# A nanobody against a minor capsid protein, mutation by mutation

The nanobody covers a patch of the minor capsid protein where strands bearing hydrophobic and charged side chains meet loops rich in acidic residues.

Target sequence: MSILADLQVALESLDVPIETGVFSDTAPSKYMVIVPMSDRFDLHSDNLPCIDVQEARISIYSKGSYTALKNQVVQLLLASSFTITARSYIGFEDDTGYYHYNVDVAKHYEIGGN

Starting nanobody: QVQLQESGGGLEQAGDSLRLSCAASGLTIEYYDMGWFRQAPGKEREFVAYITEIRSITYYTNSVKGRFTISRDNAKNTVYLQMNSLKPEDTAVYYCARGRPFFRFTSVKGASYWGQGTQVTVSS

In silico complex, binder last:
């Protein structure tokens, strides 16, 4: 189980491109970038981890208003049991015309304890 | 307004070391890939190095691998380029830039918010 795969499923209904590492000479008017941040083990028992905590950043880029897309992303994440750890307006890129907004998330994965 | 201010350039001899700094204002570098490009006289601006937003993964053009080290200090909002074992072919104006997602940051199209540049001159 990976947070990246779960995020792709959770957000696919938005019909907004998610950057995949395939570079282009043009960018869409709206897109998202998902980047893994960290993984850690938690809730140890008998010197073995029980939980794998995975974190990721969703960077939203939008020409024009970003608010509707940001709200939709947040609602889909909450419906899919992600923990939102941060939400931040980053800025407006006056040279490219994109608004930039970040949503940081975490999700807990069982490692297969008993 | 976003400003990137490069400093630390100068005249050096081959084999010397130099450290460049890029101080950002109006931009929080923590949320972006950051990089260095250079432009020699009569040549196009070329990629030198970049460092990723997350996990600080570094990438270098082949001619500087093993000699140059890019780093970032998010608390000081500053990017650095440590240049060791300088060669005359490293002579150029060095520019700091912010990466654009969805574009390859190893090309000029993938970079924005250029600084004014700092001159590095290496004599033999």
């Amino acid at each position: 189980m990976s947070i990246l795969a779960d995020l792709q499923v959770a957000l696919e209904s938005l019909d907004v491109p998610i950057e995949t590492g395939v570079f282009s000479d043009t960018a869409p008017s709206k897109y998202m970038v998902i980047v893994p941040m960290s993984d850690r083990f938690d809730l140890h028992s008998d010197n073995l981890p029980c939980i794998d905590v995975q974190e990721a950043r969703i960077s939203i880029y939008s020409k024009g208003s970003y608010t509707a897309l940001k709200n939709q992303v947040v609602q889909l994440l909450l419906a899919s049991s992600f923990t939102i750890t941060a939400r931040s307006y980053i800025g407006f890129e006056d040279d490219t015309g994109y608004y930039h907004y970040n949503v940081d998330v975490a999700k807990h994965y069982e490692i297969g304890g008993n | 307004q976003v400003q990137l201010q490069e400093s630390g350039g100068g005249l050096e001899q081959a084999g010397d070391s130099l450290r460049l700094s890029c101080a950002a204002s109006g931009l929080t570098i923590e949320y972006y890939d950051m990089g260095w490009f250079r432009q020699a006289p009569g040549k196009e601006r070329e990629f030198v190095a970049y460092i990723t937003e997350i996990r600080s993964i570094t990438y270098y053009t082949n001619s500087v691998k093993g000699r140059f080290t890019i780093s970032r200090d998010n608390a000081k909002n500053t990017v650095y380029l440590q240049m060791n074992s300088l060669k005359p072919e490293d002579t150029a104006v060095y520019y700091c830039a912010r990466g654009r997602p969805f574009f390859r940051f190893t090309s000029v199209k993938g970079a924005s918010y250029w600084g004014q540049g700092t001159q590095v001159t290496v004599s033999s």

The nanobody's CDR1 and CDR2 loops lie over the strands, while CDR3 reaches the loops around target Ala27 and Asp95. Numbering is sequential along each chain, and residues belong to the nanobody unless marked as the target's. Every structure and binding outcome here is a prediction, with no affinity measurement behind it. Each mutant is compared with its parent, the best design up to that point.

## Tyr31 to Asp

Tyr31 in CDR1 rests against target Arg57 and Ile90. What happens with aspartate in its place?

Predicted affinity falls sharply, and the mutant cannot be placed reliably on the target. An acid might be expected to pair with target Arg57, but charge apparently cannot replace the ring's broad packing surface.

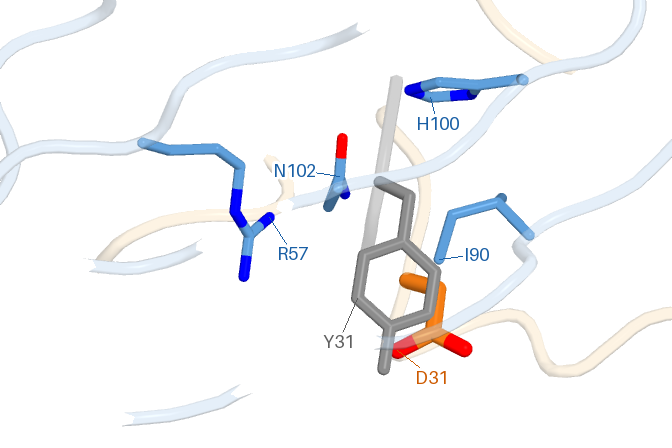
Tyr31 to Asp, with the old side chain in gray, the new one in orange, and target Arg57, Ile90, His100 and Asn102 in blue. The close-ups each come from a single predicted structure, whose polar contacts are dashed; the text goes by what most predictions agree on, which may be fewer bonds.

## Arg100 to Thr

Arg100 in CDR3 leans on target Thr96. How does threonine fare here?

The mutant is predicted to bind more weakly. Its binding geometry is uncertain, but a short side chain that branches next to the backbone may suit this loop poorly.

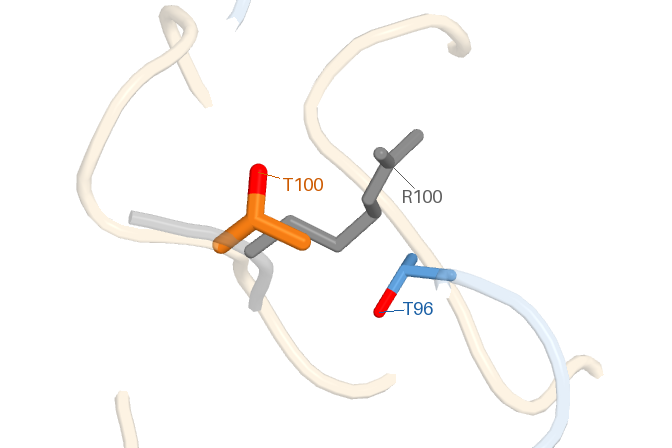
Arg100 to Thr beside target Thr96.

## Phe102 to Trp

Phe102 in CDR3 sits among target Glu19, Ala27, Pro28 and Tyr31. What does the larger ring of tryptophan do?

Predicted affinity rises greatly, and this mutant becomes the parent. Trp102 keeps those contacts, reaches target Pro17 and hydrogen-bonds to target Ser24. Elsewhere, Tyr113 gains a hydrogen bond to target Asp95, while Phe103 loses touch with target Thr26. The indole probably fills the site better, and it offers an NH donor that phenylalanine lacks.

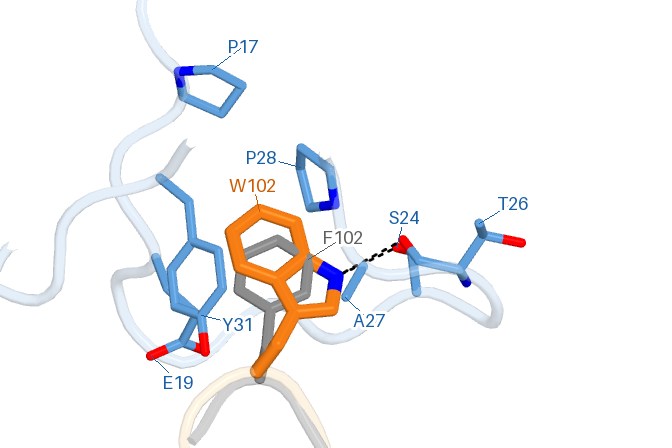
Phe102 to Trp among target Pro17, Glu19, Ser24, Ala27, Pro28 and Tyr31.

## Arg100 to Leu

What if Arg100, which lies against target Thr96, becomes leucine?

The mutation is computed to be favorable and joins Trp102 in the parent. Leu100 only grazes target Asp95 and Thr96, but Arg98 gains a salt bridge to target Asp95, and Tyr32 now meets target Glu93. Since threonine also removes the charge, that alone is an unlikely explanation. Leucine may better support a loop shape that positions other residues.

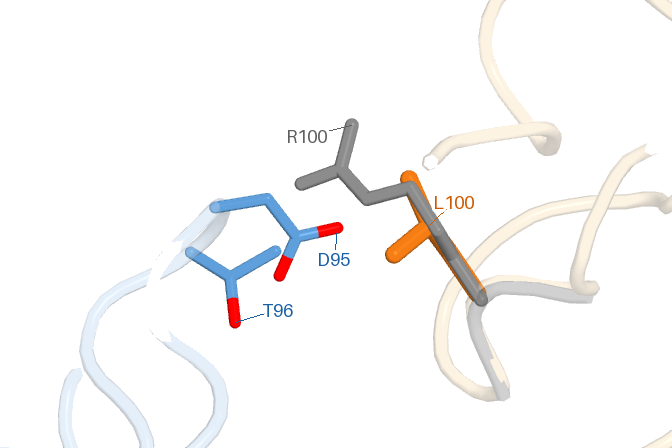
Arg100 to Leu near target Asp95 and Thr96.

## Phe103 to Tyr

Phe103 in CDR3 contacts target Asp25 and Ala27. Does the added hydroxyl of tyrosine matter?

The calculation disfavors it, so phenylalanine stays. Tyr103 hydrogen-bonds to the backbone of target Ala27 and trades contact with target Asp25 for target Thr26, while Trp102 settles against target Ser24. The new bond may not repay the cost of shifting the ring and stripping water from the hydroxyl.

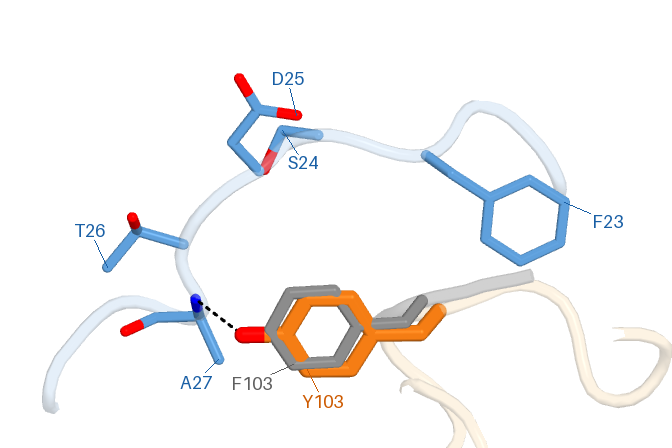
Phe103 to Tyr along the target loop from Phe23 to Ala27.

## Arg55 to Ser

Arg55 in CDR2 only brushes target Pro36 and Met37. What follows from shortening it to serine?

Predicted affinity falls. Ser55 keeps just a faint contact with target Met37, a difference too small to explain the result. Arginine's charge may help near this acidic target.

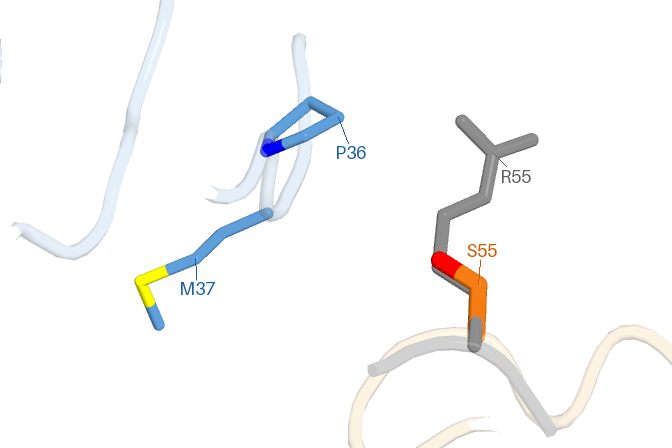
Arg55 to Ser beside target Pro36 and Met37.

## Trp102 to Phe

In the current parent, Trp102 touches target Pro17, Glu19, Phe23, Ala27, Pro28 and Tyr31. How does phenylalanine compare now that Leu100 is present?

The reversal is predicted to bind far more weakly. Phe102 retains only target Ala27, Pro28 and Tyr31, supporting the idea that it takes the larger ring to span this site.

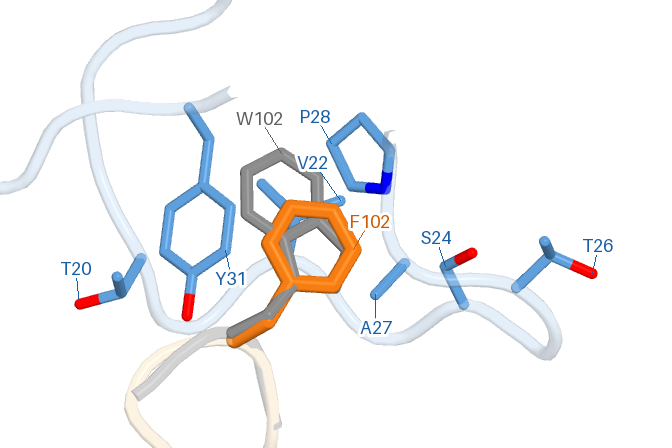
Trp102 to Phe with target Ser24, Thr26, Ala27, Pro28 and Tyr31.

## Tyr31 to Thr

The parent's Tyr31 lies against target Ile90. Can threonine take its place?

This mutation is computed to be strongly unfavorable, and no dependable model of the complex emerges. Threonine has a hydroxyl too, but probably lacks the reach and flat surface to cover target Ile90.

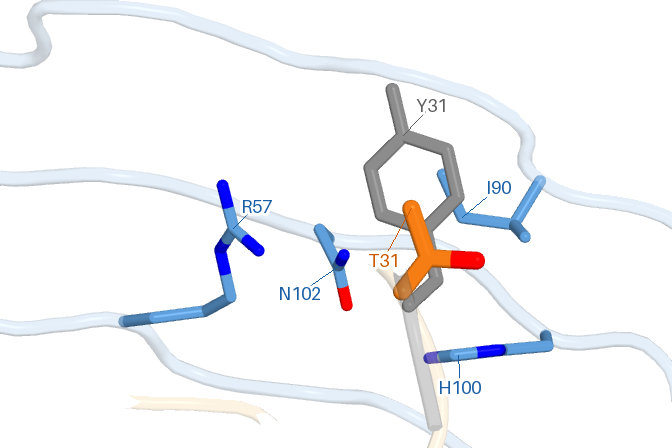
Tyr31 to Thr facing target Arg57, Ile90, His100 and Asn102.

## Tyr113 to Glu

Tyr113 in CDR3 hydrogen-bonds to the side chains and backbone of target Asp94 and Asp95, and rests on the latter. What is the effect of glutamate?

Predicted affinity drops steeply, leaving the bound arrangement uncertain. Glutamate cannot normally donate a hydrogen bond as tyrosine does, and the two aspartates probably repel it.

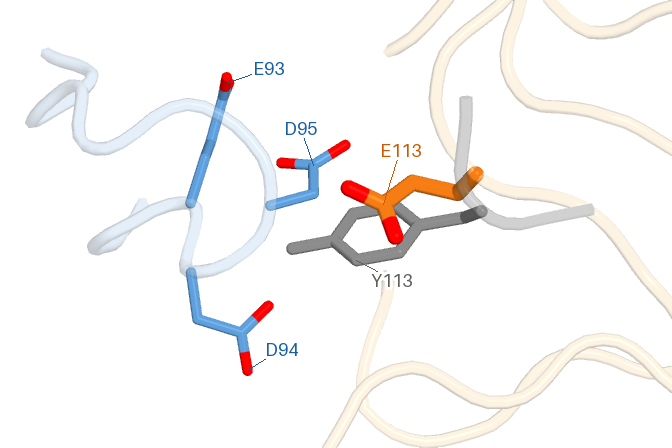
Tyr113 to Glu, laid onto the parent's pose, near target Glu93, Asp94 and Asp95.

## Arg98 to Trp

Arg98 in CDR3 forms salt bridges with target Glu93 and Asp95. How does tryptophan do in this position?

It is heavily disfavored by the calculation, which finds no convincing placement for the nanobody. A neutral ring cannot make either salt bridge, and its rigid bulk may also crowd the loop.

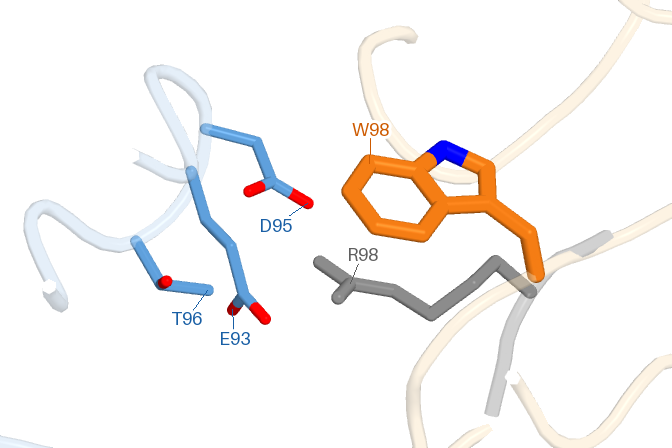
Arg98 to Trp, laid onto the parent's pose, with target Glu93, Asp95 and Thr96.

## Pro101 to Asn

Pro101 in CDR3 sits against target Tyr61. What changes with asparagine?

The mutant is predicted to bind much more weakly. Yet Asn101 touches target Tyr31, Val33 and Tyr61 and hydrogen-bonds to the last, while Arg55 gains a bond to the backbone of target Met37. On the other hand, Tyr32 loses its packing and hydrogen bond with target Glu93. That loss, along with the loss of proline's rigidity beside Trp102, may outweigh the gains.

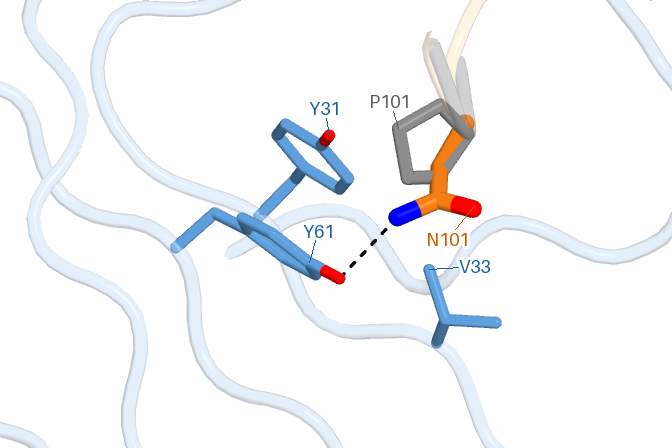
Pro101 to Asn beside target Tyr31, Val33 and Tyr61.

## Arg104 to Leu

Arg104 in CDR3 has no consistent contact with the target in this parent. Does a change to leucine make a difference?

Predicted affinity falls a long way, and the complex can no longer be modelled with confidence. Direct contacts do not explain this. Arginine may support the loop's shape or supply useful positive charge.

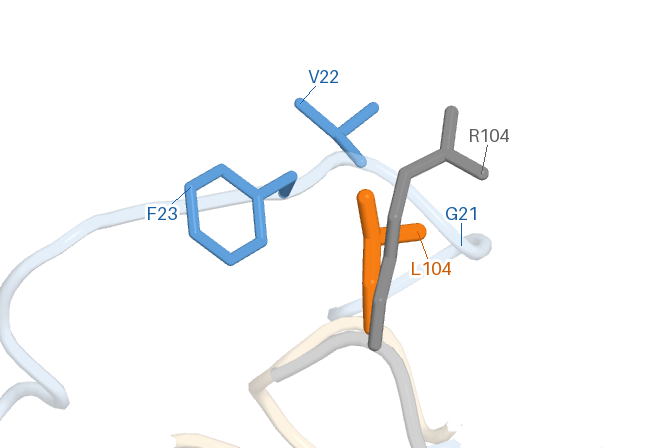
Arg104 to Leu near target Gly21, Val22 and Phe23.

## Tyr31 to Arg

What if Tyr31, resting on target Ile90, gives way to the long side chain of arginine?

The calculation strongly disfavors the mutant and yields no trustworthy binding geometry. Repulsion from target Arg57 may contribute, but the similar results with aspartate and threonine point to the missing ring as the shared cause.

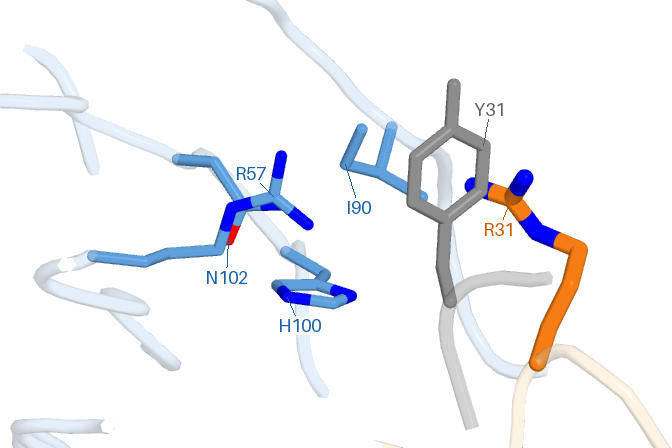
Tyr31 to Arg with target Arg57, Ile90, His100 and Asn102.

## Tyr113 to Asp

Tyr113 hydrogen-bonds to target Asp94 and Asp95. How does the shorter acid, aspartate, behave here?

Binding is predicted to be far weaker, with no settled position for the nanobody. As with glutamate, the likely cause is the loss of the ring and its hydroxyl, compounded by negative charge beside an acidic loop.

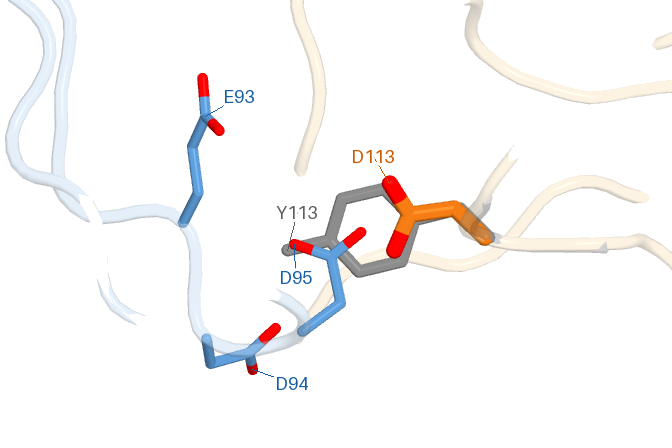
Tyr113 to Asp, laid onto the parent's pose, beside target Glu93, Asp94 and Asp95.

## Ile54 to Tyr

Ile54 in CDR2 nestles against target Val35, Met37 and Arg57. What comes of enlarging it to tyrosine?

The mutation is computed to be unfavorable. Tyr54 lies on target Pro36 and Met37 and hydrogen-bonds to the backbone of target Ser38, but gives up target Val35 and Arg57. Tyr32 also loses its packing against target Glu93. The ring may be too bulky for CDR2 to seat well.

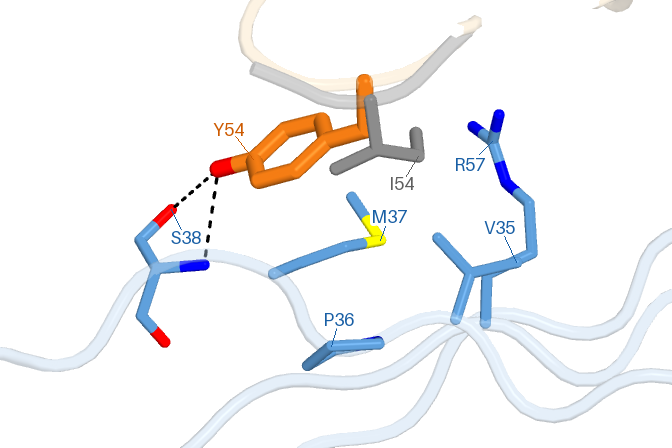
Ile54 to Tyr with target Val35, Pro36, Met37, Ser38 and Arg57.

## Ile54 to Gly

What if Ile54, in contact with target Val35, Met37 and Arg57, becomes glycine?

The mutant is predicted to bind more tightly and becomes the parent. Gly54 only skims target Pro36 and Met37, but other residues gain contacts: Tyr31 with target Arg57, Glu53 with target Val35, and Arg55 with target Pro36. Tyr32 stops packing against target Glu93, and Tyr113 loses its bond to the backbone of target Asp95. Less bulk and a freer backbone probably let CDR2 settle closer, which also fits the result with tyrosine.

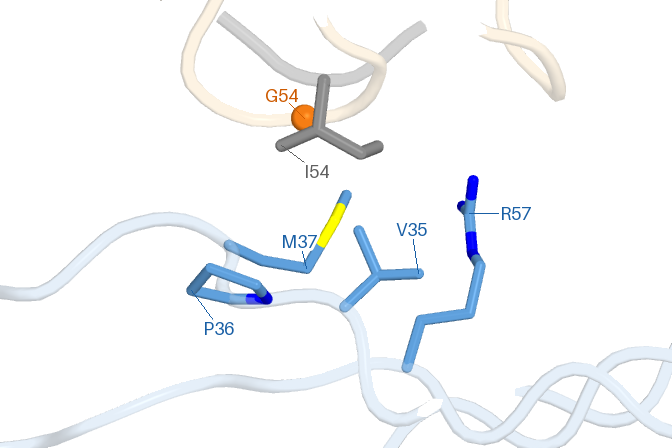
Ile54 to Gly with target Val35, Pro36, Met37 and Arg57.

## Ile54 to Gly, Arg100 to Leu and Phe102 to Trp together

The best design carries these three mutations. It is predicted to bind far more tightly than the starting nanobody, and its interface is modelled with confidence.

Final nanobody: QVQLQESGGGLEQAGDSLRLSCAASGLTIEYYDMGWFRQAPGKEREFVAYITEGRSITYYTNSVKGRFTISRDNAKNTVYLQMNSLKPEDTAVYYCARGLPWFRFTSVKGASYWGQGTQVTVSS

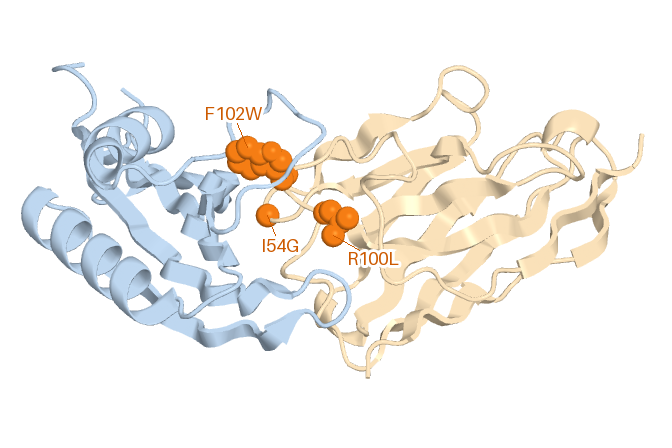
The whole final complex, with the target in pale blue, the nanobody in pale orange and the mutated positions as orange spheres.

## What this target wants from a binder

The predictions favor tryptophan at position 102, spanning target Pro17 to Tyr31 and hydrogen-bonding to target Ser24. On either side, they prefer Pro101 to asparagine and Phe103 to tyrosine.

At the acidic loop of target Glu93, Asp94 and Asp95, they favor positive charge and hydrogen-bond donors, supplied by Arg98 and Tyr113. Over target Arg57 and Ile90, the aromatic Tyr31 outperforms every replacement tried.

Some preferences appear to act through neighbors, as with leucine at 100 and glycine at 54. Arginine is favored at 104 and at 55, where it ends up forming a salt bridge with target Asp39. The final model also pairs Tyr32 with target Glu93 and His100, Glu53 with target Arg57, Lys109 with target Asp25, and Ser112 with target Asp95, though no mutant tests these positions.

The calculations argue against acids at 113, removing the ring at 31, a bulky ring at 54 or 98, and threonine at 100. They also caution against judging a mutation by its own contacts: new hydrogen bonds at 54, 101 and 103 all accompany lower predicted affinity.